# Editing a minibinder against a DUF6894 domain-containing protein

The target is a DUF6894 domain-containing protein from Alphaproteobacteria, and the sequence used here may be just one of its domains. The binding site runs along an exposed β-strand and takes in nearby helix and loop residues. The binder is a 72-residue minibinder.

Target sequence: MPRYFFDTLNGEHVVDRDGEVLLDNESARQAAIRVVSELTPMKASHLWAGDDFKVVIRDENGIIGFLTVMATRIP

Starting binder sequence: MKVYRVRPRTGLIIIPLVDDEDPDDIELIMIFEHEPGQPLPESDEDVEFDIPDPRARAAARELLRRFRRLLQ

Co-folded model of the target and the binder:
């Protein structure tokens, strides 16, 4: 089972040094969504100011995907 | 809280609605999933948003346009 890492990009790069062993890439994408869910309340003021943040999904061989989180108010 | 999905698979939409008293407080948060080297949909109109509320759907299209500009 591969080890996956979930970095955060929000003006600075927060590297996930520990990672998590997961079944496959789909499991990693689900875990990344959970990371987003945990981070979004903490990033709320930045999101409403128009800043985005990203979670980078990596395995031992490189980047497998990105989640970019954006927000807007509905006019 | 309502959650909507983007149809193509290049985006995943999570929409928290926090509205106590003011329609201007309706908020949309979208999560865009993008893989290295994967092309985005060619046009906003090629993307179906499974979002029943037309205001939220229009806002989702605006965020998709912002995301495309970010990647250029």
């Amino acid at each position: 089972m591969p080890r996956y890492f979930f970095d955060t990009l929000n003006g600075e790069h927060v590297v996930d040094r520990d990672g998590e062993v997961l079944l496959d890439n789909e499991s990693a994408r689900q875990a990344a969504i959970r990371v987003v869910s945990e981070l979004t309340p903490m990033k709320a003021s930045h999101l409403w100011a128009g800043d985005d943040f990203k979670v980078v999904i990596r395995d031992e061989n490189g980047i497998i995907g990105f989640l970019t989180v954006m927000a807007t108010r509905i006019p | 809280m309502k959650v909507y999905r983007v149809r193509p698979r290049t985006g995943l939409i999570i929409i928290p609605l926090v509205d106590d008293e003011d329609p201007d407080d309706i908020e949309l948060i979208m999560i865009f999933e993008h893989e290295p080297g994967q092309p985005l949909p060619e046009s906003d109109e090629d993307v179906e948003f499974d979002i029943p509320d037309p205001r939220a759907r229009a806002a989702a299209r605006e965020l998709l346009r912002r995301f495309r500009r970010l990647l250029q």

In the starting complex, binder residues 26 to 34 form a strand that pairs with the target through backbone hydrogen bonds to its Ile74, Thr72, Met70, Thr68 and Phe66. A binder helix lies alongside, covering the target's Met70 and its neighbors.

All structures and outcomes here are predictions from models, and none has been checked by experiment. Each step edits the binder and is compared with the current lead, the best design up to that point.

## 1. Serine in place of Phe32

With serine in place of Phe32, the design comes out far behind the start in the prediction. Phe32 sits in the binder's pairing strand, where its backbone hydrogen-bonds to the target's Thr68 and its ring rests on the target's Met70. The variant has no reliably modelled binding mode. Serine can make the same backbone bond, so the likelier cause is the loss of a large nonpolar side chain. The starting design remains the current lead.

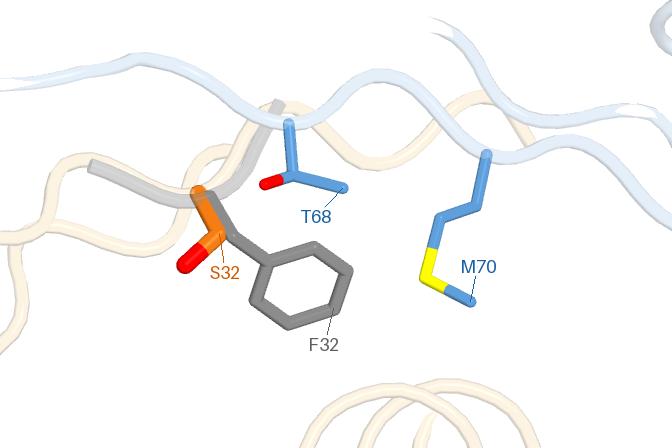
Serine in place of Phe32 near the target's Thr68 and Met70, with the old side chain gray, the new one orange and target residues blue. These views use one predicted model apiece and draw its polar contacts as dashes; only those that persist from model to model count as bonds in the text.

## 2. Methionine in place of Leu28 and Phe67

Methionine in place of both Leu28 and Phe67 is computed to be strongly unfavorable. In the strand, Leu28 pairs with the target's Thr72 and lies against that residue and Ile74. From the helix, Phe67 covers the target's Thr68 and Met70. After the edits, the binder cannot be placed with confidence. Methionine is nonpolar but more flexible than either original and may fill these spaces less well, although neither edit can be singled out. Both are dropped.

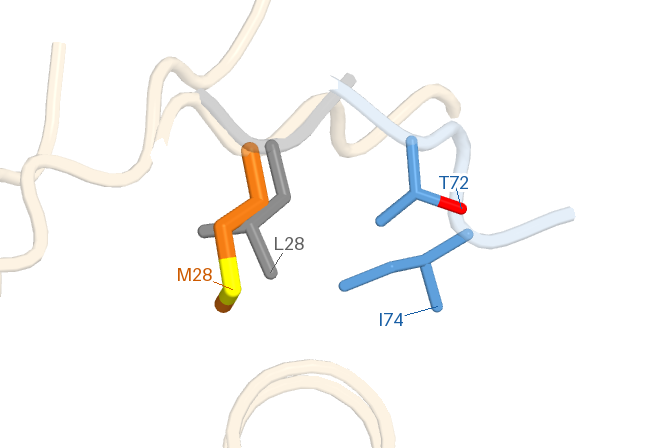
Methionine in place of Leu28, beside the target's Thr72 and Ile74.

## 3. Tyrosine in place of His34

Tyrosine in place of His34 comes out behind in the prediction. His34 ends the pairing strand with a backbone hydrogen bond to the target's Phe66, and the variant's position on the target is uncertain. The larger ring may fit poorly here, but a backbone contact alone does not explain a side-chain preference. Histidine stays.

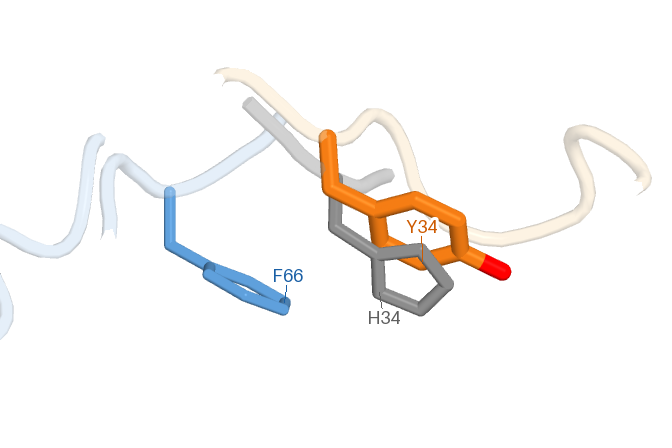
Tyrosine in place of His34, next to the target's Phe66.

## 4. Lysine in place of Glu35 and glycine in place of Ala59

Together, lysine in place of Glu35 and glycine in place of Ala59 are computed to be favorable. Glu35, in the loop after the strand, only grazes the target's Arg29, Ile64 and Gly65, and lysine keeps the faint contacts with the last two. In the helix, position 59 is at the fringe of the target's Thr72 and Ile74 with either residue. These contacts do not account for the gain, and it cannot be assigned to one edit. The double variant becomes the current lead.

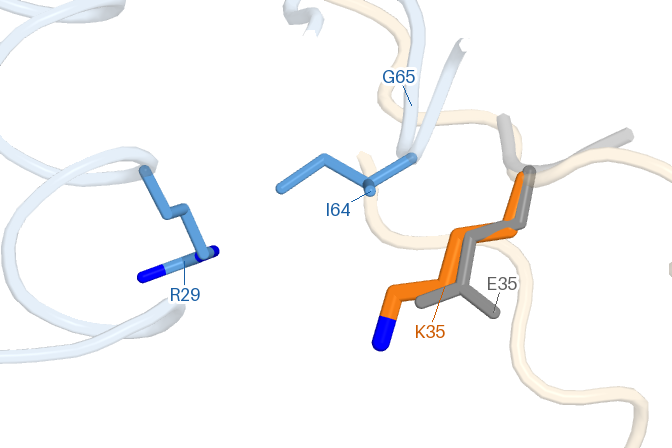
Lysine in place of Glu35, with the target's Arg29, Ile64 and Gly65.

## 5. Methionine in place of Glu62

The prediction is essentially unchanged by methionine in place of Glu62. The glutamate, on the binder's helix, hardly reaches the target's Thr72, whereas methionine settles against it. A nonpolar chain can suit threonine's methyl group, yet the added contact brings no clear benefit. The edit is not kept.

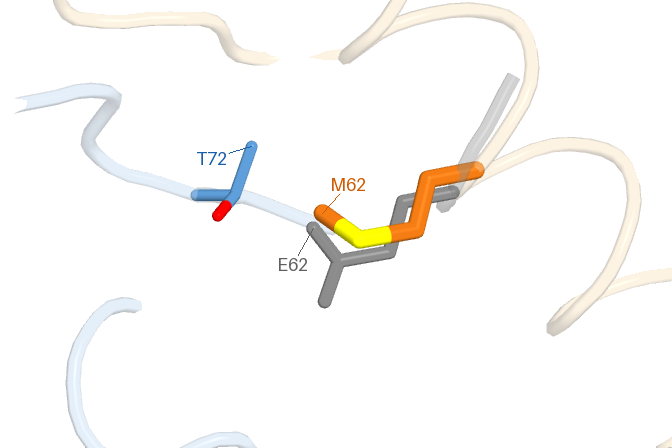
Methionine in place of Glu62, near the target's Thr72.

## 6. Glutamine in place of Ile31

Glutamine in place of Ile31 leaves the design far behind in the prediction. Ile31 projects from the strand onto a hydrophobic patch formed by the target's Val36 and Leu67. With glutamine, no dependable complex emerges. The patch probably offers the polar amide no partners to replace the water it would shed, and isoleucine also has the stronger preference for strands. The current lead keeps Ile31.

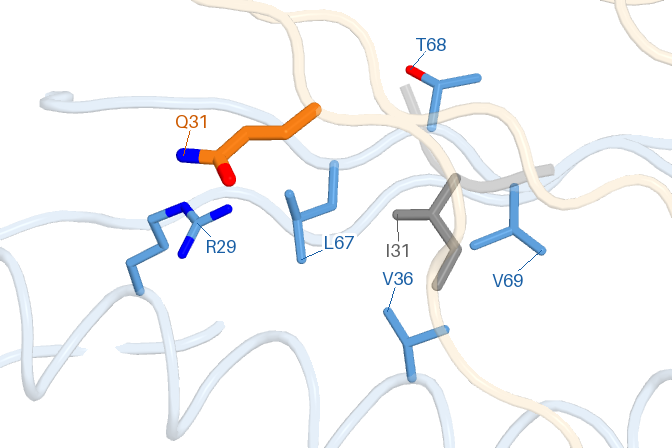
Glutamine in place of Ile31, overlaid on the earlier design's pose, with the target's Arg29, Val36, Leu67, Thr68 and Val69.

## 7. Proline in place of Met30 and leucine in place of Ile31

The combination of proline in place of Met30 and leucine in place of Ile31 is computed to be highly unfavorable. Before the edits, Met30 pairs with the backbone of the target's Met70, and Ile31 contacts the target's Val36 and Leu67. Afterward, the binding mode is unresolved. Proline lacks an amide hydrogen and constrains the backbone, which could break the pairing at its center. Leucine's different branching may also matter, but the effects are not separated. Neither edit is carried forward.

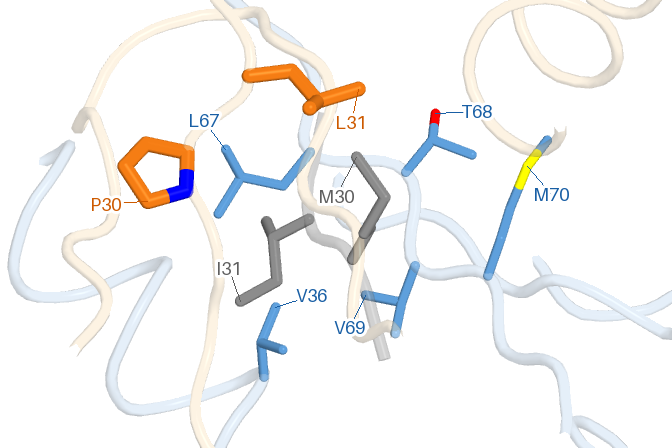
Leucine in place of Ile31 and proline in place of Met30, overlaid on the earlier design's pose, with the target's Val36 and Leu67 through Met70.

## 8. Serine in place of Ala56

A design with serine in place of Ala56 comes out behind by a wide margin in the prediction. Ala56, in the helix, only brushes the target's Ile74, yet the variant has no trustworthy placement. So faint a contact does not explain the loss. Serine may weaken the helix or put a hydroxyl in nonpolar surroundings. Alanine is retained.

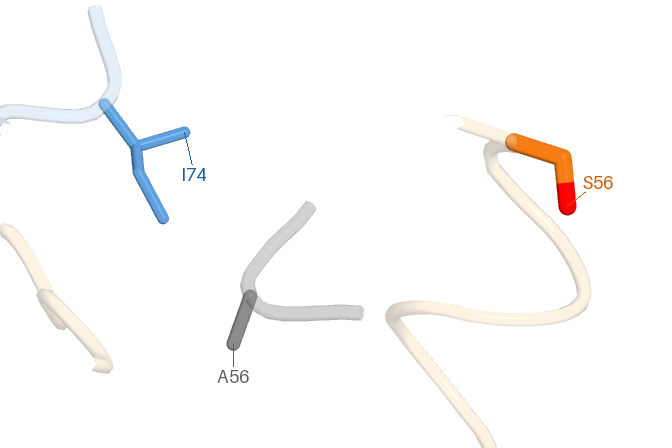
Serine in place of Ala56, overlaid on the earlier design's pose, beside the target's Ile74.

## 9. Alanine in place of Phe32 and serine in place of Pro36

Alanine in place of Phe32, made along with serine in place of Pro36, is computed to be very unfavorable. The edits remove the ring that covers the target's Met70 and the loop proline that rests on the target's Ile63 and Phe66. No confident arrangement of the complex remains. The result agrees with step 1 in suggesting that position 32 needs bulk, though the contribution of the Pro36 edit is unknown. The current lead is unchanged.

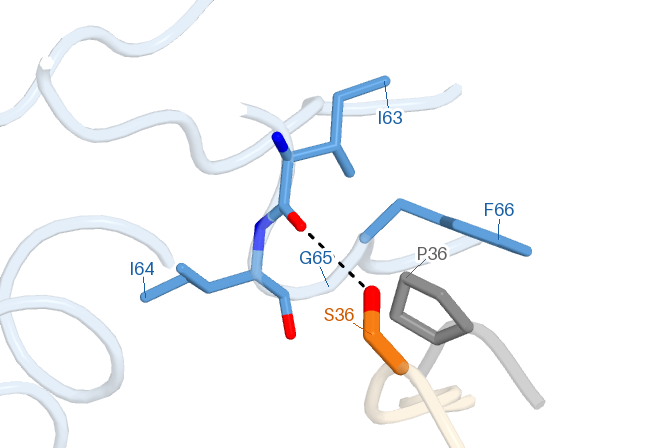
Serine in place of Pro36, with the target's Ile63, Ile64, Gly65 and Phe66.

## 10. Lysine in place of Glu27

Lysine in place of Glu27 comes out ahead in the prediction. In the current lead, this strand glutamate lies against the target's Trp48 and forms a salt bridge with the target's Arg73. Lysine contacts both, although it brings a positive charge close to the arginine. Elsewhere, the binder's Arg66 gains a salt bridge with the target's Asp52, and its Leu28 loses contact with the target's Ile74.

Lysine's long aliphatic chain may suit the tryptophan ring well enough to offset the repulsion, but the contacts do not establish the cause. This variant becomes the current lead.

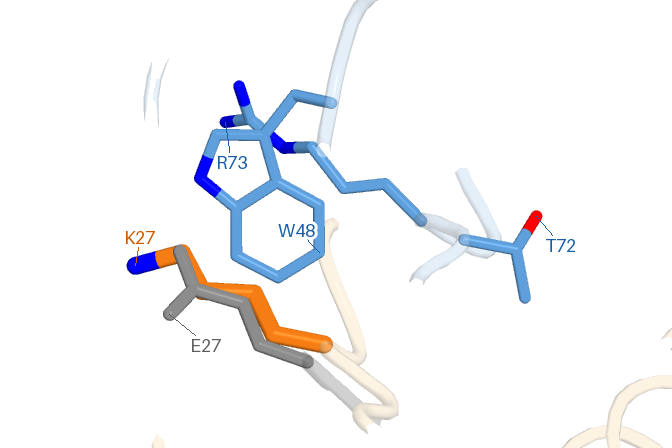
Lysine in place of Glu27, with the target's Trp48, Thr72 and Arg73.

## 11. Glutamate in place of Asp24

Glutamate in place of Asp24 is computed to be strongly unfavorable. Both residues, in the loop before the strand, make only glancing contact with the target's Ile74 and Pro75, so the interface offers no explanation. Aspartate's shorter side chain often stabilizes turns and may do so here. Asp24 stays.

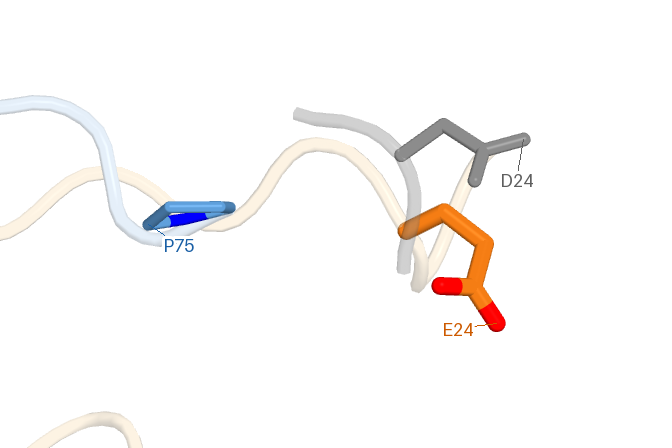
Glutamate in place of Asp24, near the target's Pro75.

## 12. Proline in place of Ile26

With proline in place of Ile26, the design comes out behind in the prediction. Both residues hydrogen-bond to the backbone of the target's Ile74 and lie against it, proline presumably bonding through its carbonyl. The binder's Leu28 and Ala56 gain contact with that same isoleucine, while its Arg66 loses the salt bridge to the target's Asp52. Proline may restrict the start of the strand and shift the fit. The edit is dropped.

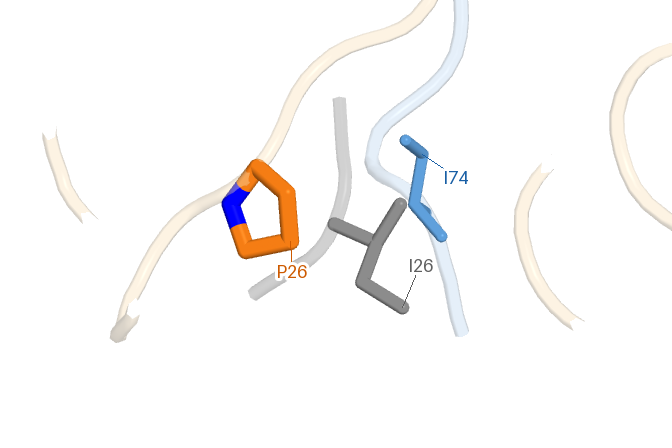
Proline in place of Ile26, against the target's Ile74.

## 13. Proline in place of Ile26 and valine in place of Ile31

Proline in place of Ile26 combined with valine in place of Ile31 is computed to be unfavorable. Proline again keeps its contacts with the target's Ile74. The shorter valine still touches the target's Leu67 but trades Val36 for Val69. The binder's Leu28 and Ile29 gain contacts with the target's Ile74 and Thr40, respectively. Its Lys27 no longer lies against the target's Arg73, and its Arg66 loses bonds to the target's Asp52 and Ala71 backbone.

Since the proline is unfavorable alone, valine's own effect is unclear, although the binder can still be placed with this branched, nonpolar residue at position 31. Neither edit is kept.

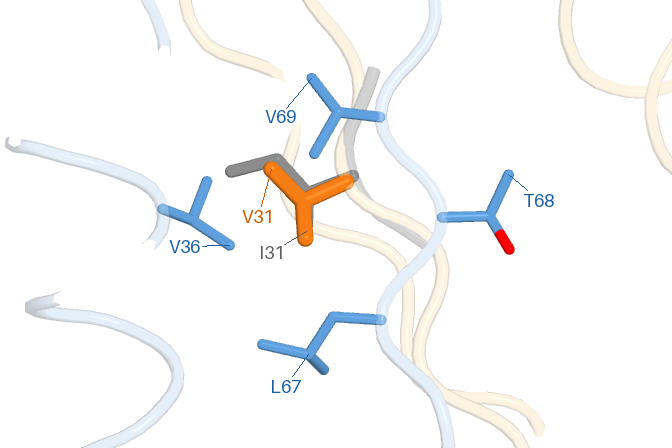
Valine in place of Ile31, with the target's Val36, Leu67, Thr68 and Val69.

## 14. Glutamine in place of Arg55

Glutamine in place of Arg55 comes out about level in the prediction. Arg55, in the helix, lies against the target's Ile74, while the shorter glutamine only skims that residue and the target's Pro75. Neither the charge nor the closer contact appears to contribute much. The current lead retains arginine.

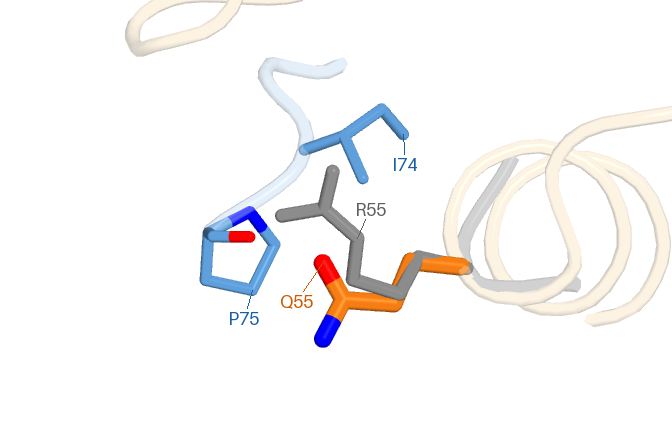
Glutamine in place of Arg55, near the target's Ile74 and Pro75.

## 15. Tyrosine in place of Phe67

The design with tyrosine in place of Phe67 comes out behind in the prediction. Either ring reaches from the helix to the target's Thr68 and Met70, but with tyrosine the binder's Pro36 loses contact with the target's Ile63 and Phe66. The added hydroxyl may be hard to accommodate, displacing that end of the interface. Phenylalanine stays.

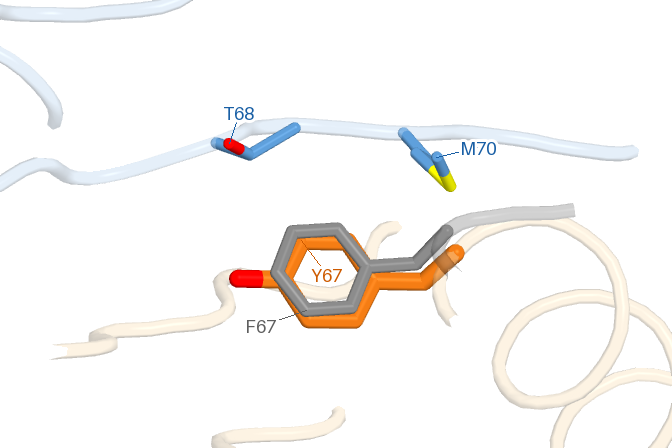
Tyrosine in place of Phe67, with the target's Thr68 and Met70.

## 16. Threonine in place of Pro8

Threonine in place of Pro8 is computed to be favorable. The position lies in another binder strand and has no persistent contact with the target before or after the edit. The only interface change is the loss of the salt bridge between the binder's Arg66 and the target's Asp52, which does not explain a gain. Threonine suits strands and restores a backbone amide hydrogen, so it may stabilize the binder's own fold. The variant becomes the current lead.

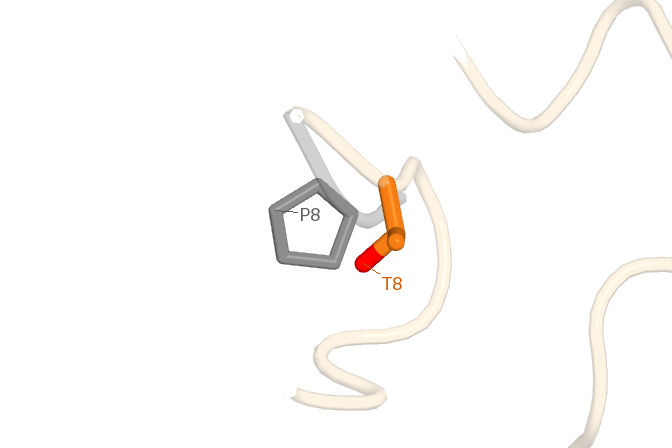
Threonine in place of Pro8, with no target residue close enough to be drawn.

## The resulting design

The best design overall is the one from step 16, carrying Thr8, Lys27, Lys35 and Gly59. It comes out far ahead of the start in the prediction, and its interface is modelled with confidence.

Final binder sequence: MKVYRVRTRTGLIIIPLVDDEDPDDIKLIMIFEHKPGQPLPESDEDVEFDIPDPRARAGARELLRRFRRLLQ

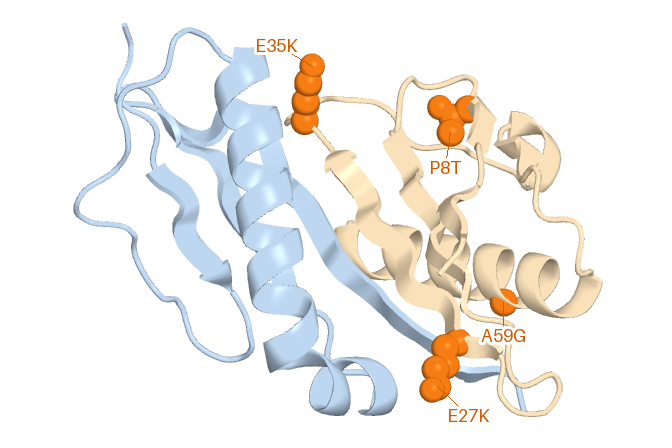
The whole final complex, with the target pale blue, the binder pale orange and side chains that differ from the start shown as orange spheres.

## What the target wants from a binder

The predictions favor a binder strand that pairs with the target from Phe66 to Ile74, using the backbones of binder positions 26, 28, 30, 32 and 34. The clearest side-chain preferences are a large nonpolar residue, here phenylalanine, at position 32 over the target's Met70 and a branched hydrophobic one, here isoleucine, at position 31 toward the target's Val36. On the helix, phenylalanine is preferred to tyrosine at position 67, and it joins Leu63, Arg66 and Leu70 in covering the target's Met70.

Beside the target's Trp48, lysine is favored over glutamate at position 27, even at the cost of a salt bridge. The best design keeps salt bridges from its Asp25 and Glu33 to the target's Arg73 and Arg29, respectively, though neither is probed by an edit. Positions 55 and 62 tolerate the replacements tried. Away from the interface, threonine is favored over proline at position 8.

The predictions argue against proline in the pairing strand, a small residue at position 32, a polar one at position 31, tyrosine at position 34, and paired methionines at positions 28 and 67. They also favor leaving Asp24 and Ala56 intact, since even conservative edits at these peripheral positions carry large computed penalties.